Stepwise mutation of a minibinder against a DUF2726 domain-containing protein

The target was a DUF2726 domain-containing protein from Morganellaceae, with the sequence: MSYLKQQFLTEEESKLLVILQENVKGNYHVFCKVRLSEFLYSSQKMGSSEFFNEFEIVNTITLPFAIYDTLENHLVAVVSFKKTIEKANLLENQDIKVIHLTMLKDALTNSELSNVYSDSF

The 66-residue minibinder that served as the first parent sequence was: MSLEERARMLRELGEAARYFVARAGRVLASKRISPEDRLEIVSDALVEFLDSAAERLRKIARGEPS

Backbone model:
């Protein structure tokens, strides 16, 4: 078998990652391109067809930027860039903020980020 | 709009300005972003912020709801 390397982040995604990491609260860490299945699982009976179908849904959704609280050990927010996240309501139903940005400057001006950003210089 | 409401809107704008300065300052100080990119990102954001701030200030001065 033979494999080739591919670029993980675009240039703009790499810049956004740095901006987010520089600004989030001290206990928060930003993870890129993590599957929704890392955070949500089906409430259906384990082993049922419904359980597998619901797992497949969350396992095909990738979170572009996941903001995680490593002290309290939970997902706080998700940030999408240019492309919206499919089924964002699944996160919002769990009180996880979904923040959509279209330009790098939005990381400086978007008011929803104030909940996850540090207040101090 | 009442004077109390105008004062609240002005305080909220001041809070927004403080957040912008902190965010922009972190980008400008970042060693992981090229100087050219720092200037581009911050200047684009500053123009947007100043345009928004000017509009909010005009509404406060005129007594218009935001």
């Amino acid at each position: 078998m033979s494999y080739l390397k591919q670029q993980f982040l675009t240039e703009e995604e790499s810049k956004l990652l740095v901006i987010l990491q520089e600004n989030v609260k001290g206990n928060y860490h930003v993870f890129c391109k993590v599957r929704l299945s890392e955070f949500l699982y089906s409430s259906q009976k384990m082993g049922s067809s419904e359980f597998f179908n619901e797992f497949e849904i969350v396992n095909t959704i990738t979170l572009p930027f996941a903001i995680y609280d490593t002290l309290e050990n939970h997902l706080v927010a998700v940030v999408s860039f240019k492309k919206t996240i499919e089924k964002a309501n699944l996160l919002e139903n769990q009180d996880i903020k979904v923040i959509h940005l279209t330009m790098l400057k939005d990381a400086l001006t978007n008011s929803e980020l104030s909940n996850v950003y540090s207040d101090s210089f | 709009m009442s004077l109390e409401e105008r004062a609240r809107m002005l305080r909220e704008l001041g809070e927004a300005a403080r957040y912008f300065v902190a965010r922009a300052g972190r980008v400008l100080a970042s060693k992981r972003i090229s100087p050219e990119d720092r200037l581009e990102i911050v200047s684009d954001a500053l123009v947007e912020f100043l345009d928004s701030a000017a509009e909010r200030l005009r509404k406060i001065a005129r007594g218009e709801p935001s």

All structures and outcomes were computed rather than measured, each effect coming from a comparison of predicted interfaces.

The first step was p.Arg23Ile/p.Ala45Asp. In the binder's first helix, Arg23 had hydrogen-bonded to the backbone of target Leu108 and Asn110 and lain against Leu108 and Tyr117. In its second helix, Ala45 had touched target Lys105 and Leu108. Relative to the parent sequence, the pair weakened the predicted interaction and was dropped. The variant could not be placed reliably, although a carboxylate beside a leucine was one plausible cost.

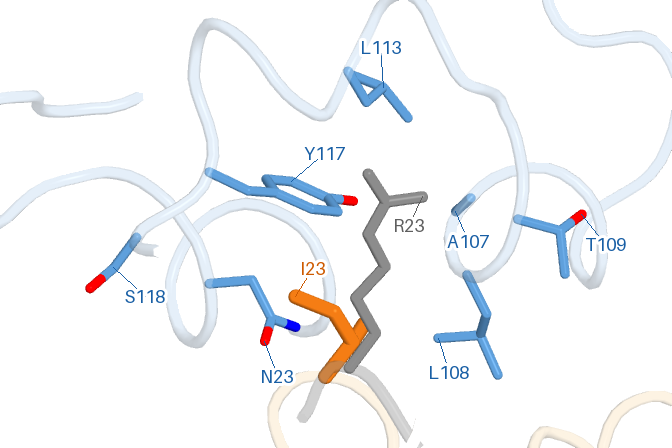
The p.Arg23Ile site with target Asn23, Leu108 and Tyr117, showing the old side chain in gray, the new one in orange and target residues in blue. Only one of the repeated predictions is pictured each time, with dashes for its possible hydrogen bonds; some don't hold up in repeat predictions, and the text doesn't count them.

Binding was next examined for p.Arg32Trp/p.Ile41Met. Arg32, in the binder's loop, had rested on target Val18, and Ile41, in its second helix, on target Ile19 and Leu104. The result was a predicted loss, and the parent sequence stood. No dependable arrangement emerged to show which replacement suited this hydrophobic surface poorly.

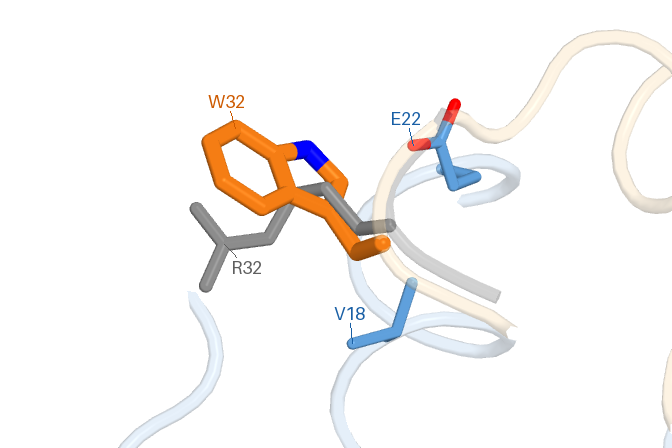
The p.Arg32Trp site near target Val18 and Glu22, with the variant laid onto the parent's pose.

The binder was then given p.Ser30Asn/p.Ala45Val. Its loop residue Ser30 had only grazed target Val18 and Glu22, whereas its Ala45 had sat against target Lys105 and Leu108. Predicted binding declined, and neither mutation was kept. The complex was uncertain, but a branched valine may have crowded a space that fitted alanine.

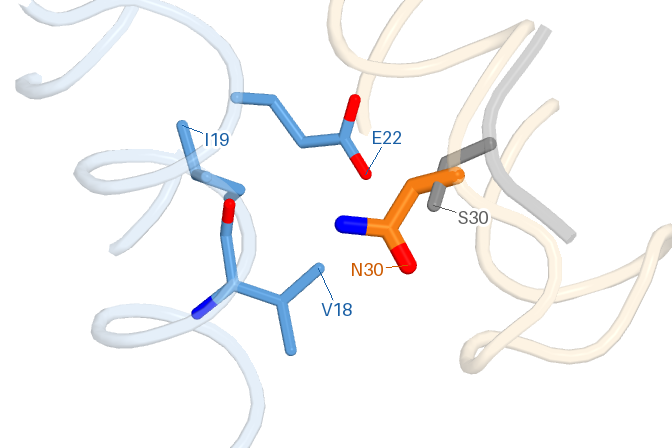
The p.Ser30Asn site near target Val18, Ile19 and Glu22, superposed on the parent's pose.

The single mutation p.Ser30Phe replaced the same serine at the edge of target Val18 and Glu22. It made the modelled interaction weaker than that of the parent sequence and was discarded. No trustworthy contacts were available, but the loss belonged to this position alone, suggesting that the loop accommodated a bulky ring poorly.

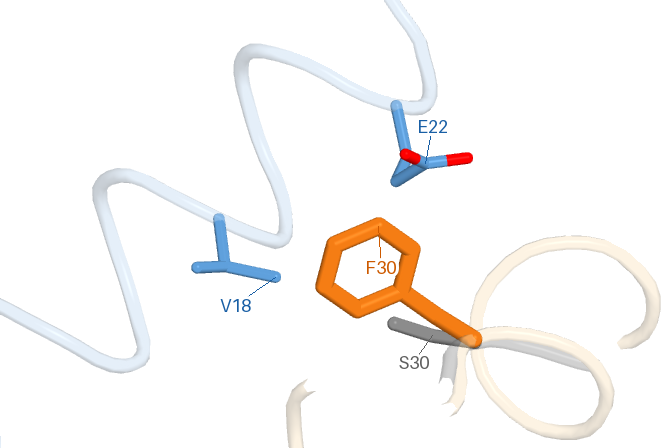
The p.Ser30Phe site with target Val18 and Glu22.

The following step tested p.Arg26Met/p.Glu48Arg. Binder Arg26, in the first helix, had touched target Glu22 and hydrogen-bonded to Asn23 and the backbone of Ser118 and Ser120. Binder Glu48, in the second, had formed a salt bridge with target Lys105 and a hydrogen bond with Thr109, close to the like-charged Asp106. A loss of binding was computed, and the parent sequence was retained. Although the geometry was unresolved, methionine could not have donated arginine's hydrogen bonds, and the new arginine may have repelled target Lys105.

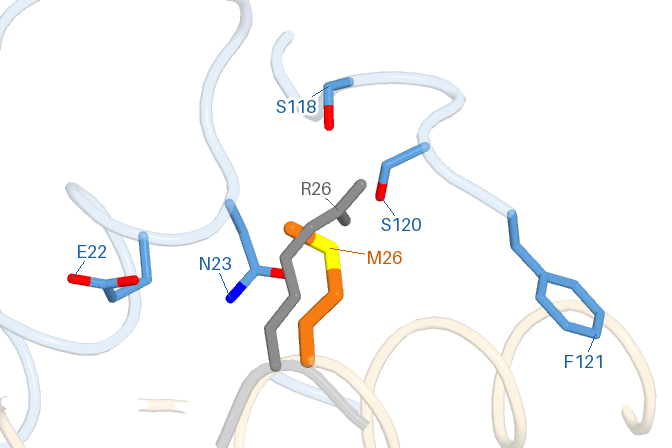
The p.Arg26Met site with target Glu22, Asn23, Ser118 and Ser120.

Another change, p.Arg26Asp/p.Ser30Lys, replaced both the arginine bonded to target Asn23 and the serine bordering target Glu22. The expected outcome for binding was a decline, and the pair was set aside. The binder had no well-defined placement; repulsion between the new aspartate and target Glu22 was one possible cause.

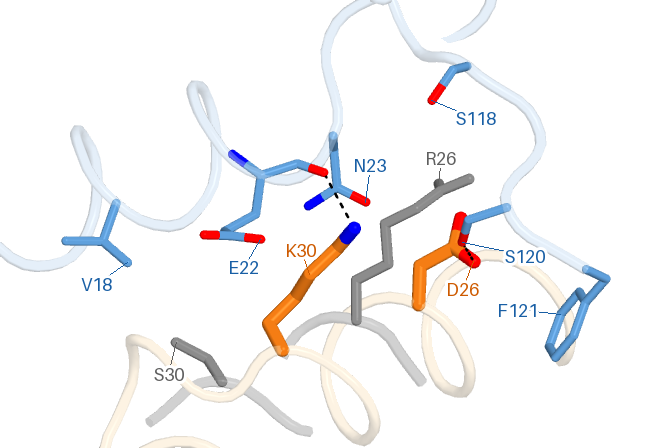
The p.Arg26Asp/p.Ser30Lys sites with target Val18, Glu22 and Asn23.

In p.Arg26Leu/p.Glu48Leu, leucines replaced the binder's polar links to target Asn23, Ser118 and Ser120 on one side and Lys105 and Thr109 on the other. The predicted interaction was weaker than for the parent sequence, which remained in use. No reliable complex was obtained, but nonpolar contact apparently did not compensate for the removal of charged, hydrogen-bonding groups.

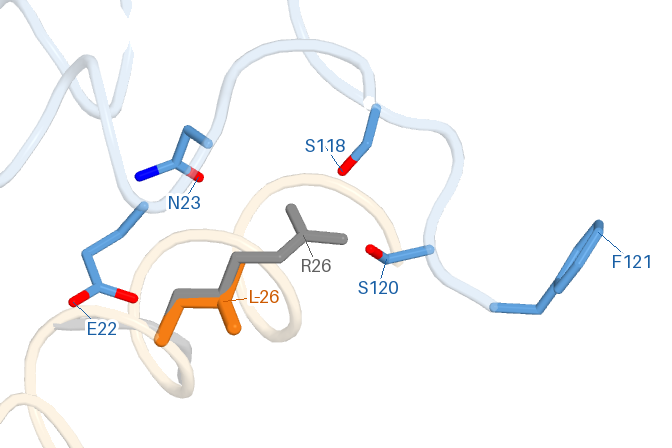
The p.Arg26Leu site with target Glu22, Asn23, Ser118 and Ser120.

Binding was then assessed for p.Arg18Glu/p.Ala22Glu, in the binder's first helix. Its Arg18 had scarcely reached target Asp119, and its Ala22 had touched target Phe121. The prediction was approximate parity with the parent sequence, and the mutations were not adopted. Binder Glu22 now met target Ser120, which binder Glu18 just brushed. The hydrogen bonds of binder Arg23 moved from target Leu108 and Asn110 to Asn23 and the Ser118 backbone, while binder Arg26 traded its bond to target Asn23 for the target's Glu22 backbone. These exchanges may have roughly cancelled.

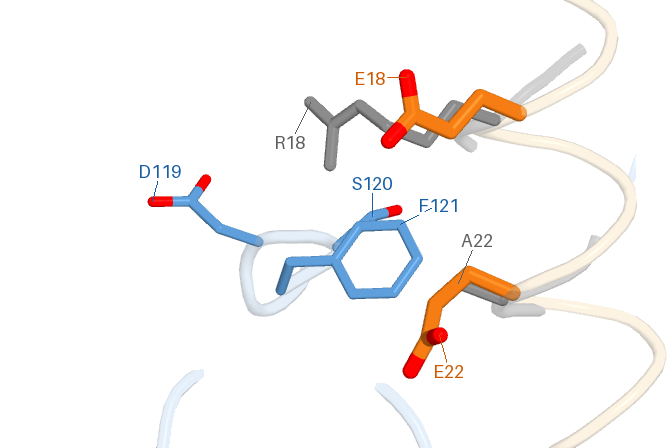
The p.Arg18Glu/p.Ala22Glu sites with target Asp119, Ser120 and Phe121.

Next, p.Arg23Phe alone removed the arginine that had lain against target Leu108 and Tyr117 and bonded to the backbone of Leu108 and Asn110. Predicted binding improved, and the variant became the parent sequence. The ring nestled against target Asn23, Ser114 and Tyr117, and binder Val27 gained contact with target Leu108. Aromatic packing seemed, in this setting, to outweigh the hydrogen bonds given up.

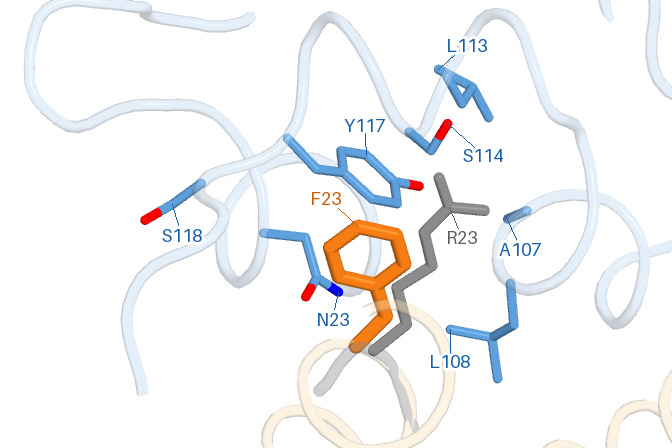
The p.Arg23Phe site with target Asn23, Leu108, Ser114 and Tyr117.

The step p.Ala22Asn/p.Arg26Thr altered the alanine beside target Phe121 and the arginine spanning target Glu22, Asn23, Ser118 and Ser120. Relative to the new parent sequence, it made the computed interaction far weaker and was rejected. The variant's position was uncertain, but threonine was probably too short to reproduce the arginine's hydrogen bonds.

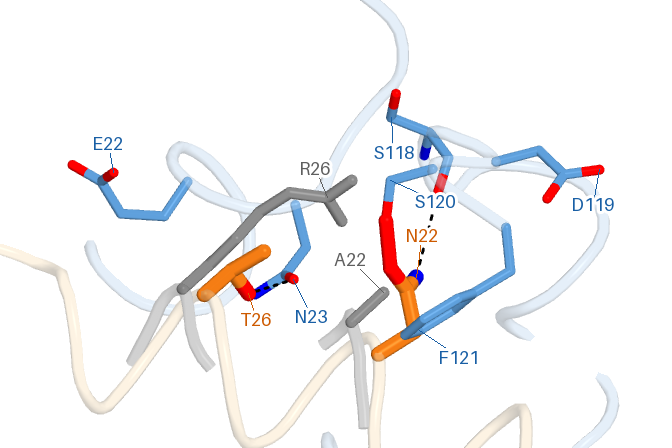
The p.Ala22Asn/p.Arg26Thr sites with target Asn23, Ser118, Ser120 and Phe121.

The p.Ala45Pro/p.Glu48Ala variant was examined next. Binder Ala45 had adjoined target Lys105 and Leu108, and binder Glu48 had bonded to target Lys105 and Thr109. The result was a large predicted loss of binding, leaving the parent sequence unchanged. In the absence of a credible complex, two explanations remained open: proline may have distorted the second helix, and alanine could not preserve the salt bridge.

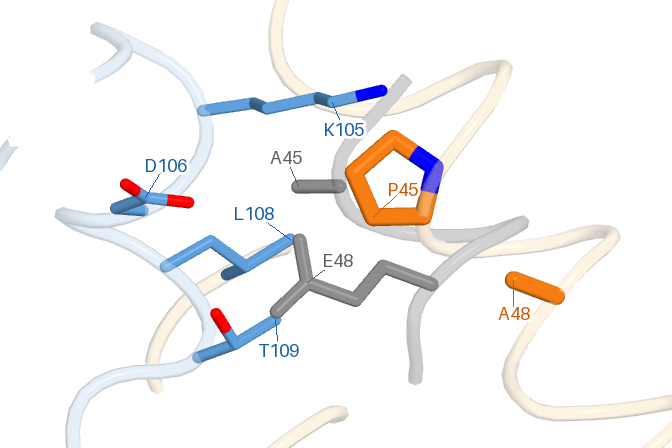
The p.Ala45Pro/p.Glu48Ala sites with target Lys105, Leu108 and Thr109.

The same binder residues, facing target Lys105, Leu108 and Thr109, were then changed by p.Ala45Leu/p.Glu48Asp. Modelled binding declined steeply, and the pair was abandoned. New contacts could not be assigned. Keeping the negative charge was not enough, perhaps because aspartate had too little reach or leucine too much bulk.

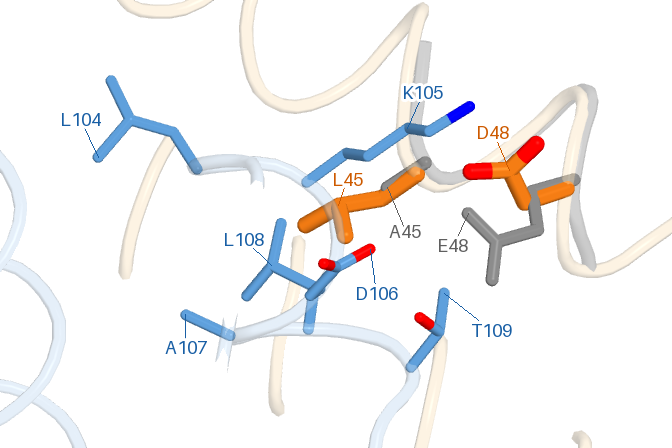
The p.Ala45Leu/p.Glu48Asp sites near target Lys105, Leu108 and Thr109, overlaid on the parent's pose.

In p.Tyr19Arg/p.Ala22Lys, basic residues replaced a first-helix tyrosine that had leaned on target Asp119 and the alanine next to target Phe121. Together they made the predicted interaction far stronger, and both entered the parent sequence. Binder Lys22 hydrogen-bonded to the backbone of target Asp119 and lay along Asp119 and Phe121, while binder Arg19 only skimmed that aspartate. Added positive charge plausibly suited this acidic spot near the end of the target chain, although neither mutation was tested alone.

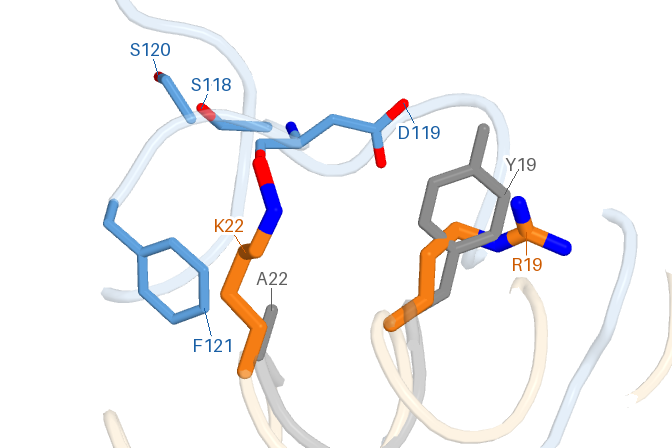
The p.Tyr19Arg/p.Ala22Lys sites with target Asp119, Ser120 and Phe121.

Binding was then evaluated for p.Arg26Asn/p.Ile41Trp. Binder Arg26 had still been bonded to target Asn23, Ser118 and Ser120, and binder Ile41 had contacted target Ile19 and Leu104. A large loss was predicted against the updated parent sequence, which was kept. No convincing placement was found, so the shorter reach of asparagine and the bulk of tryptophan both remained possible causes.

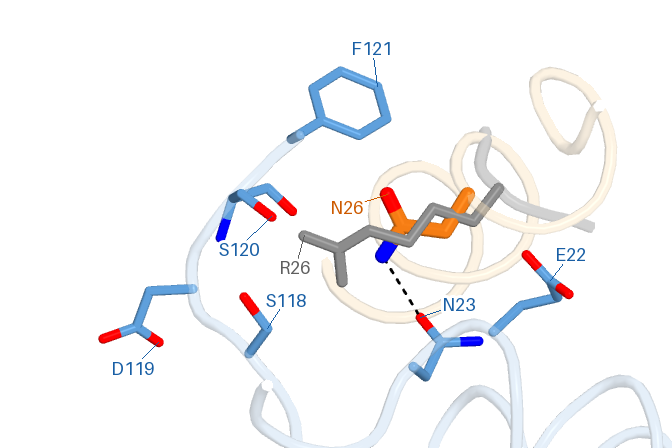
The p.Arg26Asn site with target Glu22, Asn23, Ser118 and Ser120.

The binder next received p.Arg26Lys/p.Glu48Trp, affecting the same arginine network and the glutamate paired with target Lys105 and Thr109. The computed outcome for binding was a sharp decline, and neither mutation was retained. Binder Lys26 touched only target Asn23, without hydrogen bonds. Binder Trp48 lay against target Lys105 and Thr109 but made neither the salt bridge nor the hydrogen bond. Simple contact thus appeared a poor substitute for polar bonding at one or both sites.

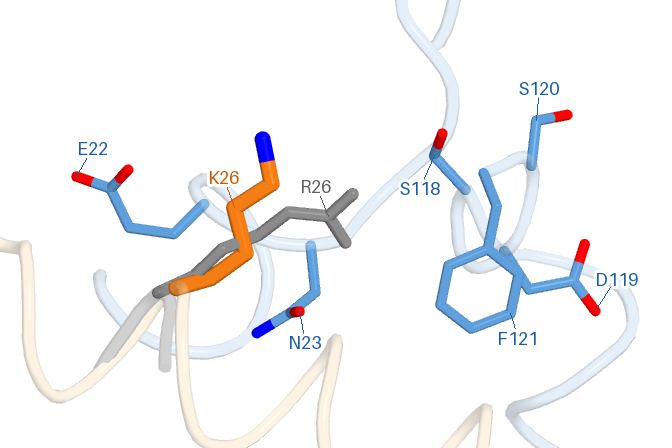
The p.Arg26Lys site with target Glu22, Asn23, Ser118 and Ser120.

The step p.Val27Ala/p.Asp44Asn shortened a first-helix valine that had met target Ile19 and Leu108, and neutralised a second-helix aspartate beside target Lys105. The interaction was predicted to be weaker than that of the parent sequence, so the pair was dropped. Binder Ala27 kept target Leu108 but lost Ile19, and binder Asn44 still touched target Lys105. Binder Phe20 and Ile33 gained contact with target Thr109 and Ile19, respectively, while binder Arg26 and Ser30 no longer pressed against target Glu22. Reduced hydrophobic coverage or a weaker pull on the lysine could have been responsible.

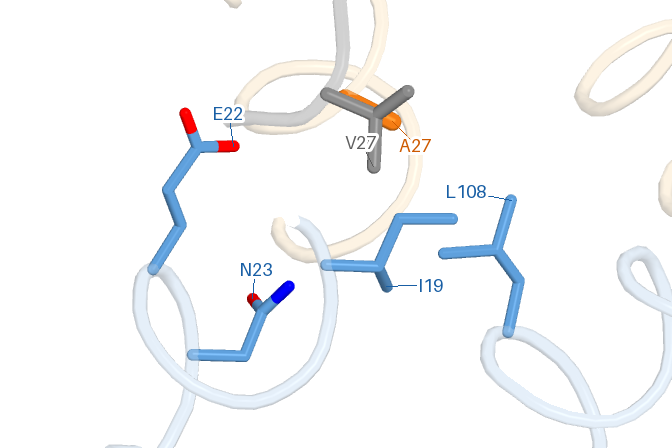
The p.Val27Ala site with target Ile19, Glu22 and Leu108.

The next variant examined was p.Arg26Ser/p.Ser30Tyr. In the parent sequence, Ser30 had hydrogen-bonded to target Glu22, and Arg26 to target Asn23, Ser118 and Ser120. The result was a large loss in expected binding, and the variant was discarded. Its orientation was undetermined, but the result agreed with the earlier predicted losses on shortening binder residue 26 or placing a ring at residue 30.

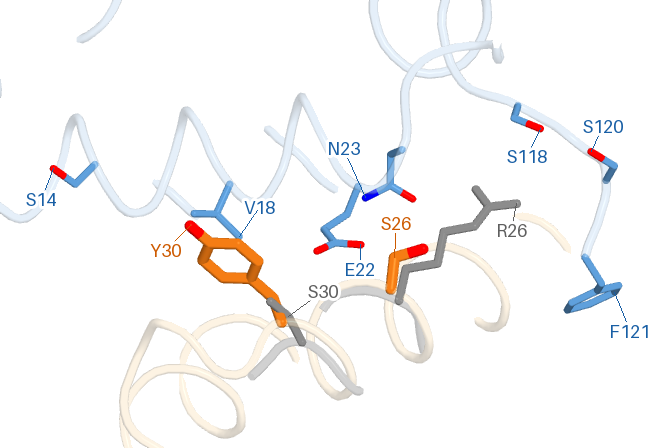
The p.Arg26Ser/p.Ser30Tyr sites near target Val18, Glu22 and Asn23, laid onto the parent's pose.

The change p.Phe23Arg/p.Ile33Arg restored arginine where phenylalanine had met target Asn23, Ser114 and Tyr117, and replaced a loop isoleucine resting on target Val18. Predicted binding improved, and both mutations were carried into the parent sequence. The binder shifted on the target, with its Arg33 still against target Val18. Binder Arg23 touched target Asn23, Leu108 and Tyr117, formed a salt bridge with Asp119, and hydrogen-bonded to Ser114, the Asn110 backbone and, through its own backbone, Asn23.

Elsewhere, binder Ala16 and Arg19 reached target Thr109, the arginine bonding to its backbone, while binder Arg26 lost its contact with target Glu22 and its hydrogen bonds to Asn23 and Ser120. Since phenylalanine had earlier been preferred at binder position 23, the value of arginine there may have depended on the basic residues since added nearby, or the gain may have come from the loop mutation.

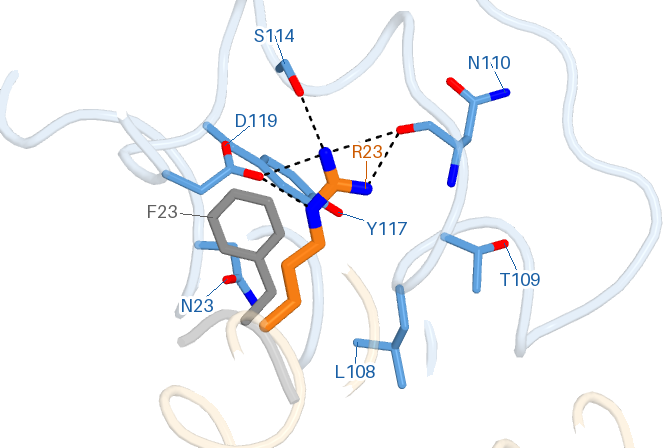
The p.Phe23Arg site with target Asn23, Asn110, Ser114, Tyr117 and Asp119.

The mutation p.Ala24Gly removed a first-helix methyl group that had made only glancing contact with target Leu108. It left the modelled interaction about as strong as that of the parent sequence and was not adopted. Glycine was similarly peripheral to that leucine, suggesting that the methyl group had contributed little.

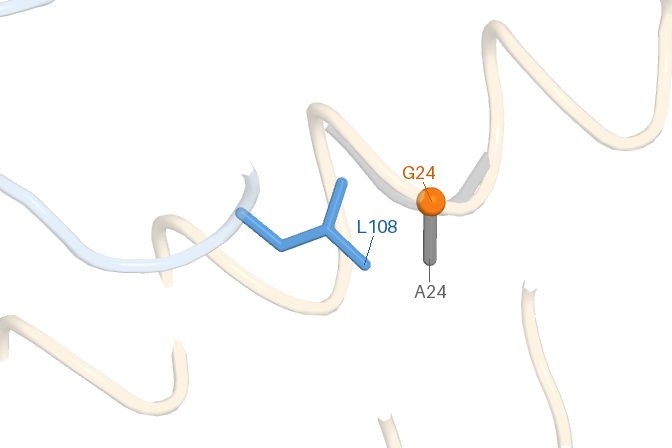
The p.Ala24Gly site with target Leu108.

The best design overall carried p.Tyr19Arg/p.Ala22Lys/p.Ile33Arg, position 23 having returned to arginine. Its interface was modelled with confidence, and its predicted binding was far better than that of the starting design. Its sequence was: MSLEERARMLRELGEAARRFVKRAGRVLASKRRSPEDRLEIVSDALVEFLDSAAERLRKIARGEPS

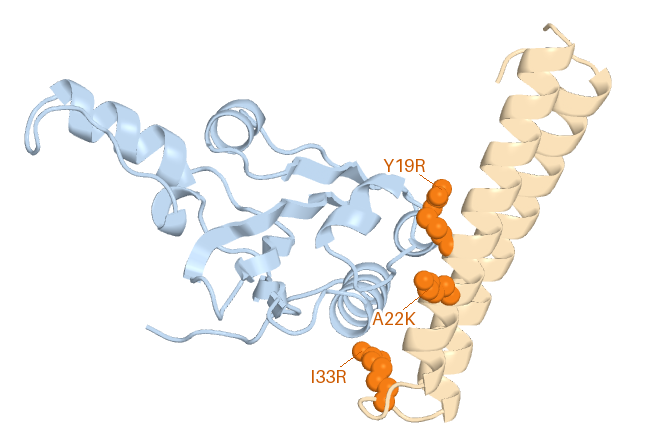
The whole final complex, with the target in pale blue, the binder in pale orange and side chains differing from the start as orange spheres.

Taken together, the predictions favored long, basic side chains on the binder's first helix. In the final complex, binder Arg19 engaged target Thr109 and Ser111, binder Lys22 touched target Asp119, and binder Arg23 linked target Asn110, Ser114 and Asp119. Phenylalanine had also suited position 23 in an earlier background. Arginine was favored at binder position 26, where every replacement fared worse, although each came with a second mutation and the final arginine merely rested on target Asn23.

The favored design also covered the target's hydrophobic surface, placing binder Phe20 on target Leu108, binder Val27 and Ile41 on target Ile19, and binder Ala45 on target Leu104. Around this patch, binder Ser30 and Arg32 bonded to target Glu22, binder Arg33 lay on target Val18, and binder Glu40 and Asp44 formed salt bridges with target Lys15. Binder Glu48 hydrogen-bonded to the backbone of target Leu104 and Lys105. The predictions argued most directly against an aromatic ring at binder position 30. Less certainly, because those mutations came in pairs, they favored keeping Arg26 and Glu48, valine at 27, aspartate at 44 and a small alanine at 45, and avoiding tryptophan at 32 or 41 and proline in the second helix.